The target was an SH3 domain-containing protein from Clostridium perfringens, possibly just one domain of the full protein. Its binding site combined a glycine-rich loop and the adjoining strand with nearby aromatic and polar side chains.

Target sequence: MKRKKIKDGIVKVNTYLNVRDSIGGTIIGKVFNGEEVSIIWTKDGWYYIEYNTNHGKKRGYVSSKYVEEV

Starting antibody Fv: VH: EVQLQQSGAELARPGASVKLSCKASGYTFTYNEFQWVKQRPGQGLEWIGAISFYNGSTRYIQNFKGKATLTADKSSSTAYMQLSSLASEDSAVYYCARLLSNDAGPNRFYWGQGTSVTVSS VL: DIVMTQSPASLSMAIGEKVTIRCITSTDVYNFVNWYQQKPGEPPKLLISEANILQPGVPSRFSSSGYGTDFVFTIENMLSEDVADYYCLQLYGAPLTFGGGTKLEIK

A model of the two together, with the target as the first chain:
Amino acid sequence: MKRKKIKDGIVKVNTYLNVRDSIGGTIIGKVFNGEEVSIIWTKDGWYYIEYNTNHGKKRGYVSSKYVEEV
Amino acid sequence: EVQLQQSGAELARPGASVKLSCKASGYTFTYNEFQWVKQRPGQGLEWIGAISFYNGSTRYIQNFKGKATLTADKSSSTAYMQLSSLASEDSAVYYCARLLSNDAGPNRFYWGQGTSVTVSS
Amino acid sequence: DIVMTQSPASLSMAIGEKVTIRCITSTDVYNFVNWYQQKPGEPPKLLISEANILQPGVPSRFSSSGYGTDFVFTIENMLSEDVADYYCLQLYGAPLTFGGGTKLEIK
């Protein structure tokens, strides 16, 4: 089941932001400074996002501290 | 400086289980994640899985699902790996490592000294 | 899973020659490749992190470059002490994957 996105966000970090499989969970990927992501929902200071990879769009959790809403 | 101290060598019979430990000391991060790596004699390095100290979530490579079980104890900063139904192919050195970290980069990289497991029939 | 194809599997080089080891990834891992040296009976030793960051105490004859899917590790002027096994590792994300390794020997 896919949820519609709440809004877009832009990643703001010095290097890279780790994407996790759960809130505080195992790192499964990365997004980079200036990258635009889709914010699907939010919980406890985390965003569940959709982000781009070579193999299409993927979803995971990032700390909301490093994402500015658009 | 983070140091990873692993438990001592294990000698086990086929069909038994062993539980290896890896204690972290020094500075730690809020979202610590520890990885386990296997190396058979004369063979390459093989990633087993990882565990988050924050929420206990685990991820395994397919070959180790059902073979390895990762657990963690935040209060003692210790990660554990249980290997079940031991067979000769499980004879190897097992490393714990910290290869991924925090919310954002940069990473720092740490390896334990390795634990030898020998399964003898 | 991201496949790491490391070549060659073994390599014999004379003292003073240039060693080249390559890793090709099945998908873009950006700069998230580490290079390790391992001698018999020892844990892996990190030489170069994240494609090009030489670790403290590692001689400058070691280097690496690459981005995306194609990564190259180089030893200029091989010495006898460089005889070891070498591994690449992608650490873009779990599951992490190692290359198959390269056994480096003196010719």

All structures and binding changes here came from computer evaluation of modelled complexes, and none was measured. H: and L: mark the antibody's heavy and light chains, and residues without a prefix belong to the target. Numbering runs sequentially along each chain rather than following an antibody scheme.

In the starting model, CDR-H1 and CDR-H2 lay along the target loop from D21 to I27. CDR-H3 reached Y16, N18, R20 and Y66, while the light chain covered K30, F32, N54 and H55. Each design was built on and compared with the current lead, initially this starting Fv.

## Design 1: H:S52->L

Predicted affinity fell sharply with H:S52->L. The CDR-H2 serine had hydrogen bonded to the backbone of G24 and rested against G25. Leucine is larger and has no hydroxyl, so it may have been a poor match for this close approach to exposed backbone. The variant could not be placed reliably on the target, leaving that explanation tentative, and the starting Fv stayed.

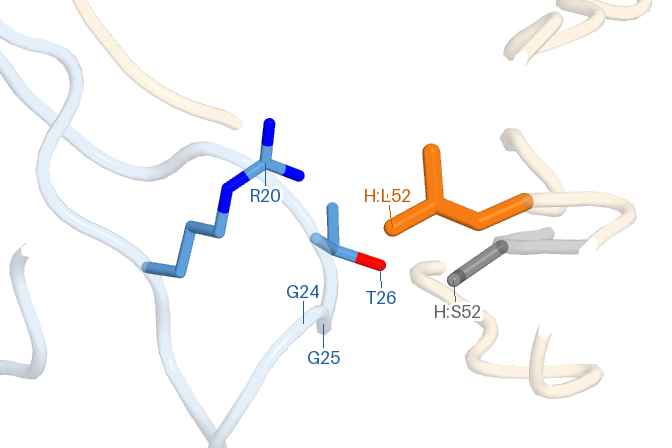
H:S52->L overlaid on the starting pose near G24 and G25, with the old side chain gray, the new one orange and target residues blue. The close-ups each come from a single predicted structure, whose polar contacts are dashed; only those that persist from model to model count as bonds in the text.

## Design 2: H:N55->Y

The swap H:N55->Y was predicted to be very harmful. Further along CDR-H2, the asparagine had hydrogen bonded to S22 and the backbone of I23. A long, rigid tyrosine probably could not reproduce the geometry of that compact amide, although no trustworthy pose emerged to check this. The swap was dropped.

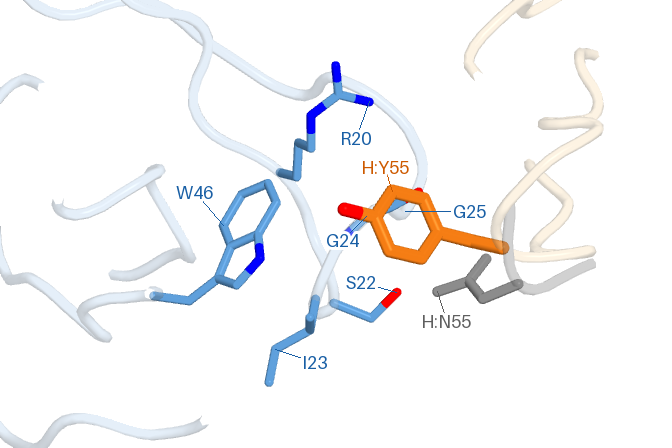
H:N55->Y overlaid on the starting pose beside S22, I23 and G24.

## Design 3: H:D103->S

With H:D103->S, predicted affinity was much lower. This CDR-H3 aspartate had leaned on Y66 and made a backbone-to-backbone hydrogen bond with N18. Serine has the same backbone groups, so the cause may have been reduced packing or a changed loop shape. The binding mode was too uncertain to tell, and aspartate was retained.

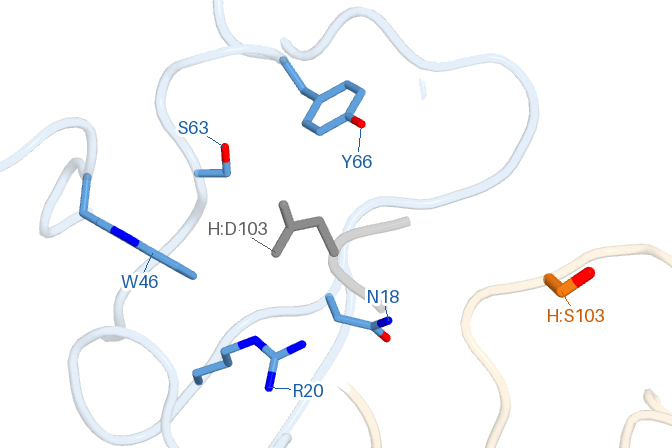
H:D103->S overlaid on the starting pose near N18, S63 and Y66.

## Design 4: H:A104->V/L:F32->L

Predicted affinity rose with H:A104->V/L:F32->L. In CDR-H3, alanine had reached only Y66, whereas valine also touched V13 and L17. In CDR-L1, leucine kept the phenylalanine's contacts with Y16, K30 and F32. Elsewhere, H:Y31 gained a backbone hydrogen bond to R20, and L:Y92 lost its hold on G29 and K30.

Valine's extra methyl groups plausibly suited that hydrophobic patch, but the swaps were never tested separately, so neither could take the credit. Both went into the current lead.

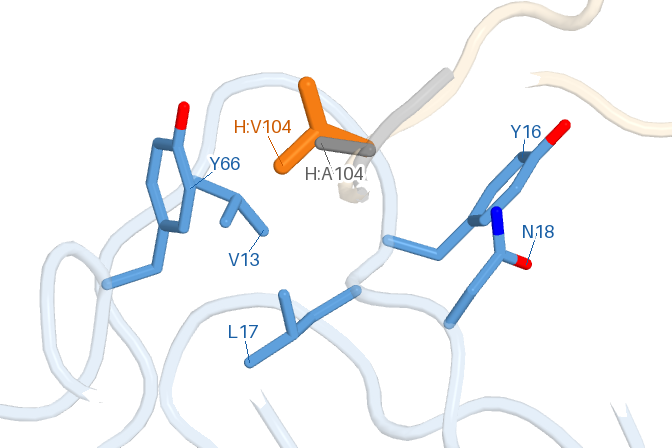
H:A104->V among target residues V13, L17 and Y66.

## Design 5: L:G93->E

L:G93->E was predicted to be helpful. The CDR-L3 glycine had only grazed I28, while glutamate extended to form a salt bridge with K58. Next door, L:A94 gained a backbone hydrogen bond with I28, and in the heavy chain H:R59 met I28 and H:S57 bonded to D21. Pairing an acid with the target's lysine likely contributed, together with these adjustments. This design became the current lead.

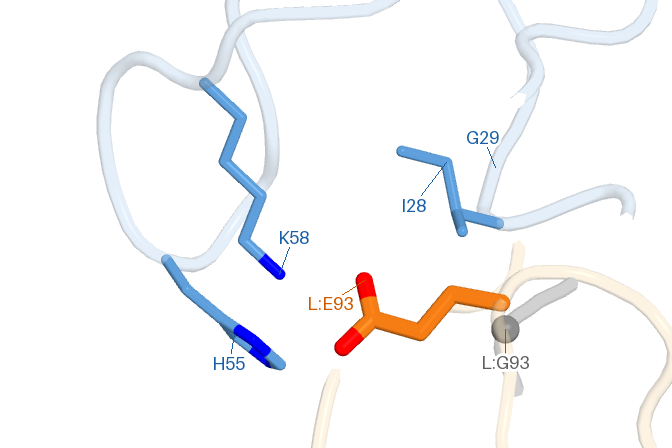
L:G93->E with I28, H55 and K58.

## Design 6: L:Y92->L

Predicted affinity was essentially unchanged by L:Y92->L. In the current lead, this CDR-L3 tyrosine sat against F32 and hydrogen bonded to the backbone of N54. Leucine kept the hydrophobic contact but could not make the bond. The salt bridge from L:E93 to K58 also disappeared, while L:T27 bonded to N54 and H:N107 to Y16, perhaps compensating. With no clear gain, tyrosine stayed.

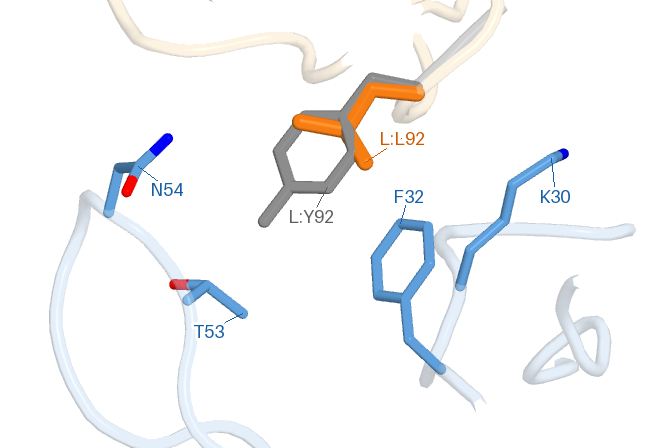
L:Y92->L near F32 and N54.

## Design 7: H:D103->T

H:D103->T was predicted to be harmless. Threonine preserved both the backbone bond with N18 and the packing on Y66, suggesting that a negative charge was not required. Its additional methyl group might explain why it fared better than serine, but serine had been tried on an earlier lead, so the comparison was imperfect. The swap was not carried forward.

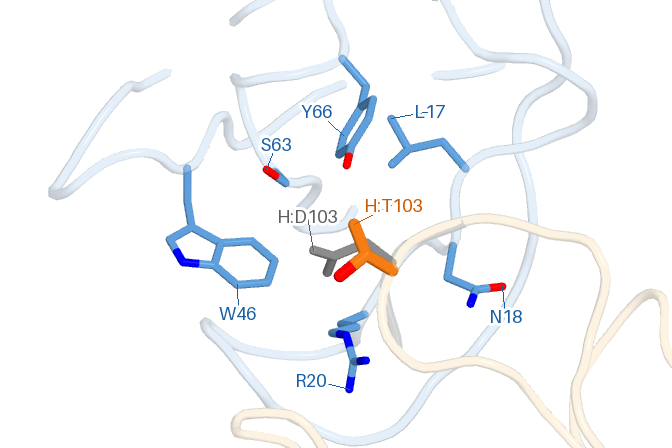
H:D103->T beside N18, S63 and Y66.

## Design 8: L:Y92->F

Predicted affinity was lower with L:Y92->F. Phenylalanine still touched F32, but without a hydroxyl it lost the bond to N54. The L:E93 salt bridge and the bond from H:S57 to D21 went too. Leucine had also given up the N54 bond and the salt bridge at no apparent cost, so those losses alone did not explain the decline. The current lead was unchanged.

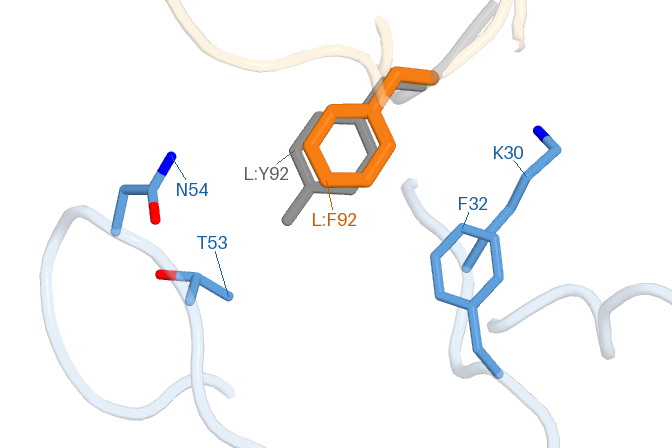
L:Y92->F next to F32 and N54.

## Design 9: L:E50->I/L:Y92->H

The pair L:E50->I/L:Y92->H was predicted to be harmful. The CDR-L2 glutamate had packed against Y16 and hydrogen bonded to it, whereas isoleucine, with no polar group, hardly reached it. Histidine gave up the tyrosine's packing on F32 and bond to N54, merely brushing G29, K30 and N54. New heavy-chain bonds to R20 and T15 apparently did not compensate. Either swap could have been responsible, and neither was kept.

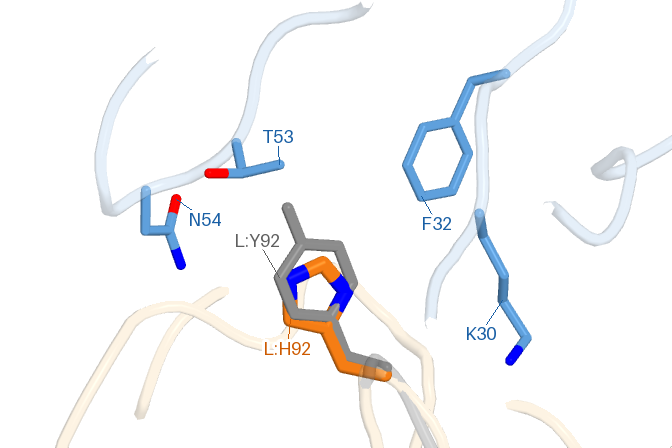
L:Y92->H near K30, F32 and N54.

## Design 10: H:E33->L

Predicted affinity fell with H:E33->L. The CDR-H1 glutamate had lain against T26 and I27 while accepting a hydrogen bond from the I27 backbone. Leucine maintained the packing but lost that bond, and H:S57 let go of D21. Covering a backbone NH without offering it a partner is usually costly, which may be why a greasy side chain did poorly even beside an isoleucine. Glutamate remained.

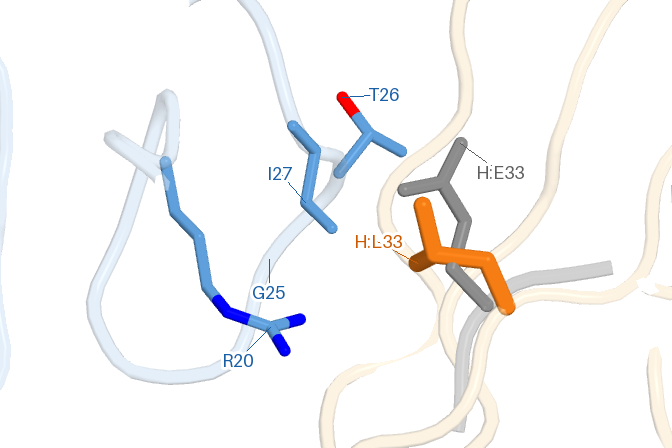
H:E33->L against T26 and I27.

## Design 11: L:L96->W

Predicted affinity was much higher with L:L96->W. The CDR-L3 leucine had made no consistent contact with the target, but tryptophan reached both I27 and I28. Its broad indole ring probably filled unused space and buried these hydrophobic side chains.

The heavy chain adjusted as well, with new hydrogen bonds from H:S57 to S22 and from H:R59 to T26, while H:E33 and H:Y54 lost their packing on I27 and I23, respectively. This became the current lead.

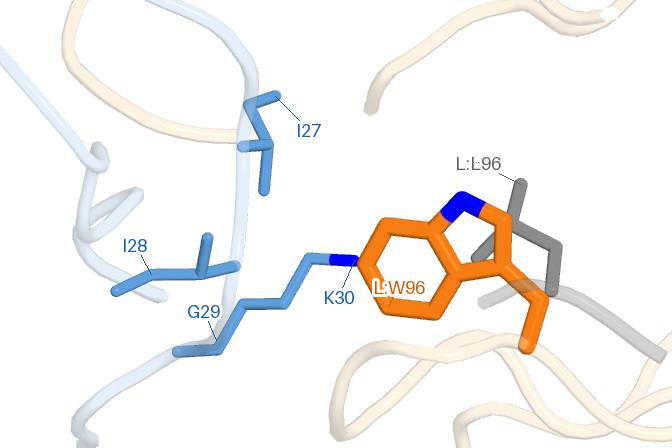
L:L96->W alongside I27 and I28.

## Design 12: H:P106->M/L:E50->W

H:P106->M/L:E50->W was predicted to be strongly harmful. The CDR-H3 proline had just skimmed T15 and Y16, and methionine found no lasting contact. Tryptophan packed on Y16 but lacked the glutamate's hydrogen bond to it. Y16 also lost packing from H:V104 and a backbone bond from H:N107.

Removing proline may have loosened CDR-H3, or the bulky tryptophan may have disturbed the fit around Y16. The effects could not be separated, and both swaps were discarded.

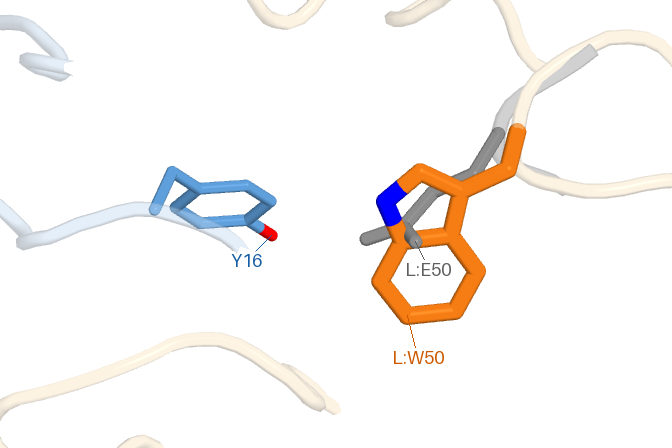
L:E50->W beside Y16.

## Design 13: H:N55->Q/H:R59->T

Combining H:N55->Q/H:R59->T lowered predicted affinity. Glutamine, only a methylene longer than asparagine, lost the bonds to S22 and I23 and made just glancing contact. Threonine kept the arginine's hydrogen bond to T26, but no longer bonded to the I27 backbone or touched I28. Side-chain length seemed to matter at both CDR-H2 positions, though their separate costs were unknown. The current lead stayed.

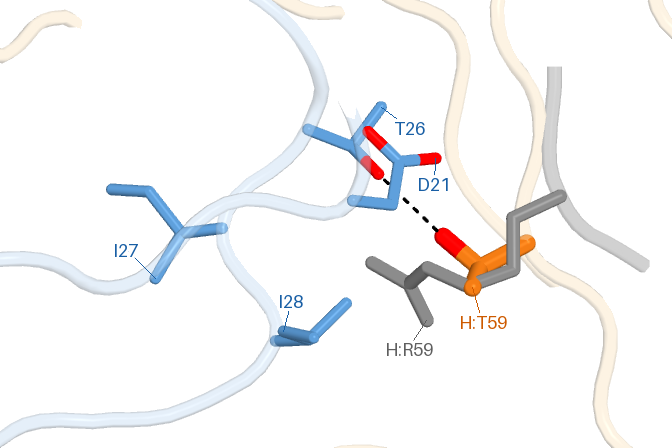
H:R59->T near T26, I27 and I28.

## Design 14: H:S52->R/H:S101->T

Predicted affinity fell steeply with H:S52->R/H:S101->T. Arginine formed a salt bridge with D21, bonded to T26 and packed along G25 and T26, but gave up the serine's bond to G24. In CDR-H3, threonine kept the bond to R20 and added contact with I27. Meanwhile, H:E33 lost its bond to I27 and H:N55 its bond to S22.

As with leucine earlier, a large residue at H:52 may have disrupted the close fit to the loop, outweighing the new contacts. A contribution from threonine could not be excluded, and neither swap was adopted.

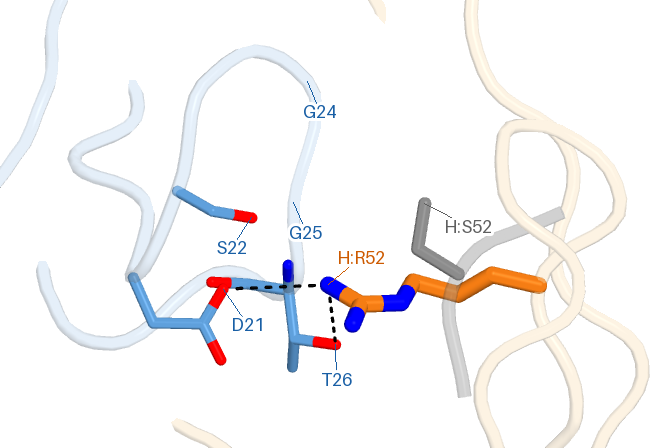
H:S52->R with D21, G24, G25 and T26.

## Design 15: L:A94->F

L:A94->F left predicted affinity about where it was. Like alanine, phenylalanine packed on I28 and hydrogen bonded to it backbone to backbone. The ring found no new partner, suggesting that this CDR-L3 position worked mainly through its main chain. Alanine was kept.

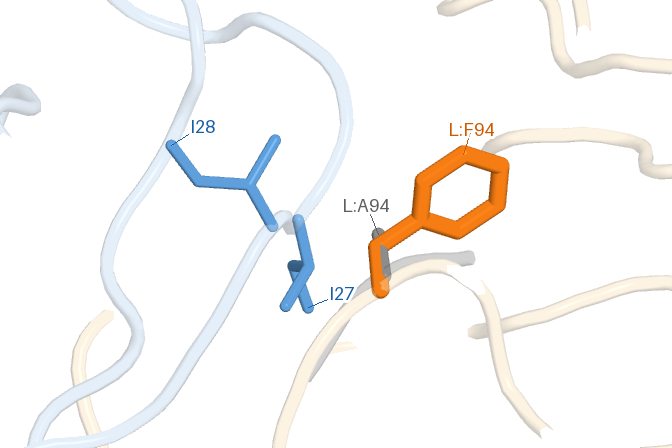
L:A94->F beside I27 and I28.

## Design 16: H:G105->E

The swap H:G105->E was predicted to be very harmful. This CDR-H3 glycine had used its backbone to hydrogen bond with T15 and Y16. Glutamate lost those bonds and made only faint contact with Y16 and N18, despite new bonds from neighbouring residues. Glycine permits close approaches and backbone angles that other residues disfavor, and the loop probably relied on that freedom. The swap was rejected.

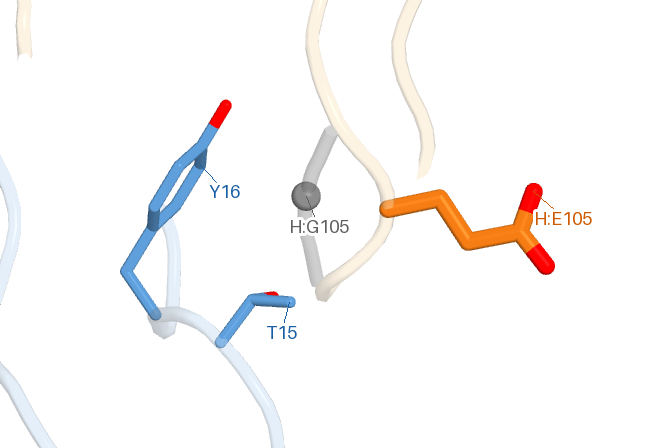
H:G105->E near T15 and Y16.

## The final design

Design 11 was the best overall, carrying H:A104->V/L:F32->L/L:G93->E/L:L96->W. Its interface was modelled with confidence, and its predicted affinity was much higher than the starting Fv's.

Final Fv sequence: VH: EVQLQQSGAELARPGASVKLSCKASGYTFTYNEFQWVKQRPGQGLEWIGAISFYNGSTRYIQNFKGKATLTADKSSSTAYMQLSSLASEDSAVYYCARLLSNDVGPNRFYWGQGTSVTVSS VL: DIVMTQSPASLSMAIGEKVTIRCITSTDVYNLVNWYQQKPGEPPKLLISEANILQPGVPSRFSSSGYGTDFVFTIENMLSEDVADYYCLQLYEAPWTFGGGTKLEIK

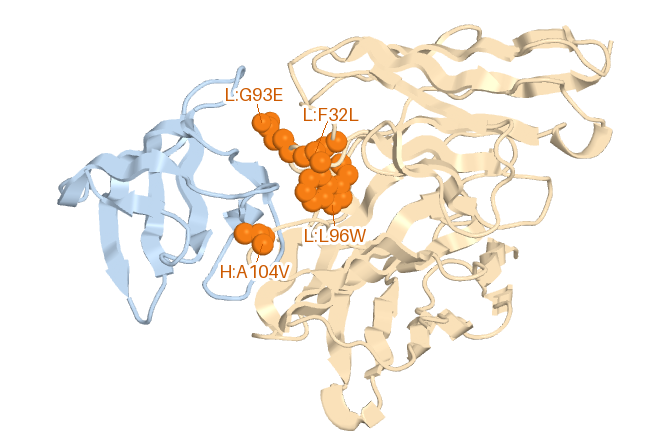
The whole final complex, with the target pale blue, the binder pale orange and side chains that differ from the start as orange spheres.

## What the predictions favored

The predictions favored adding side-chain contact where the target was underused. The clearest case was a large aromatic at L:96 over I27 and I28, followed by an acid at L:93 facing K58. Valine at H:104 against V13, L17 and Y66 was favored in combination with leucine at L:32.

Where the antibody met target backbone, the predictions favored the existing fit: a small serine at H:52, an acceptor such as glutamate at H:33, asparagine at H:55 and glycine at H:105. Paired swaps gave weaker support for keeping H:R59, H:P106 and L:E50. There was some latitude for threonine at H:103, leucine at L:92 and phenylalanine at L:94, though serine at H:103 and phenylalanine at L:92 were disfavored.

The main things to avoid, in these models, were bulk against the G24 and G25 loop, a side chain at H:105, and trading a backbone-directed hydrogen bond at H:33 for hydrophobic packing alone.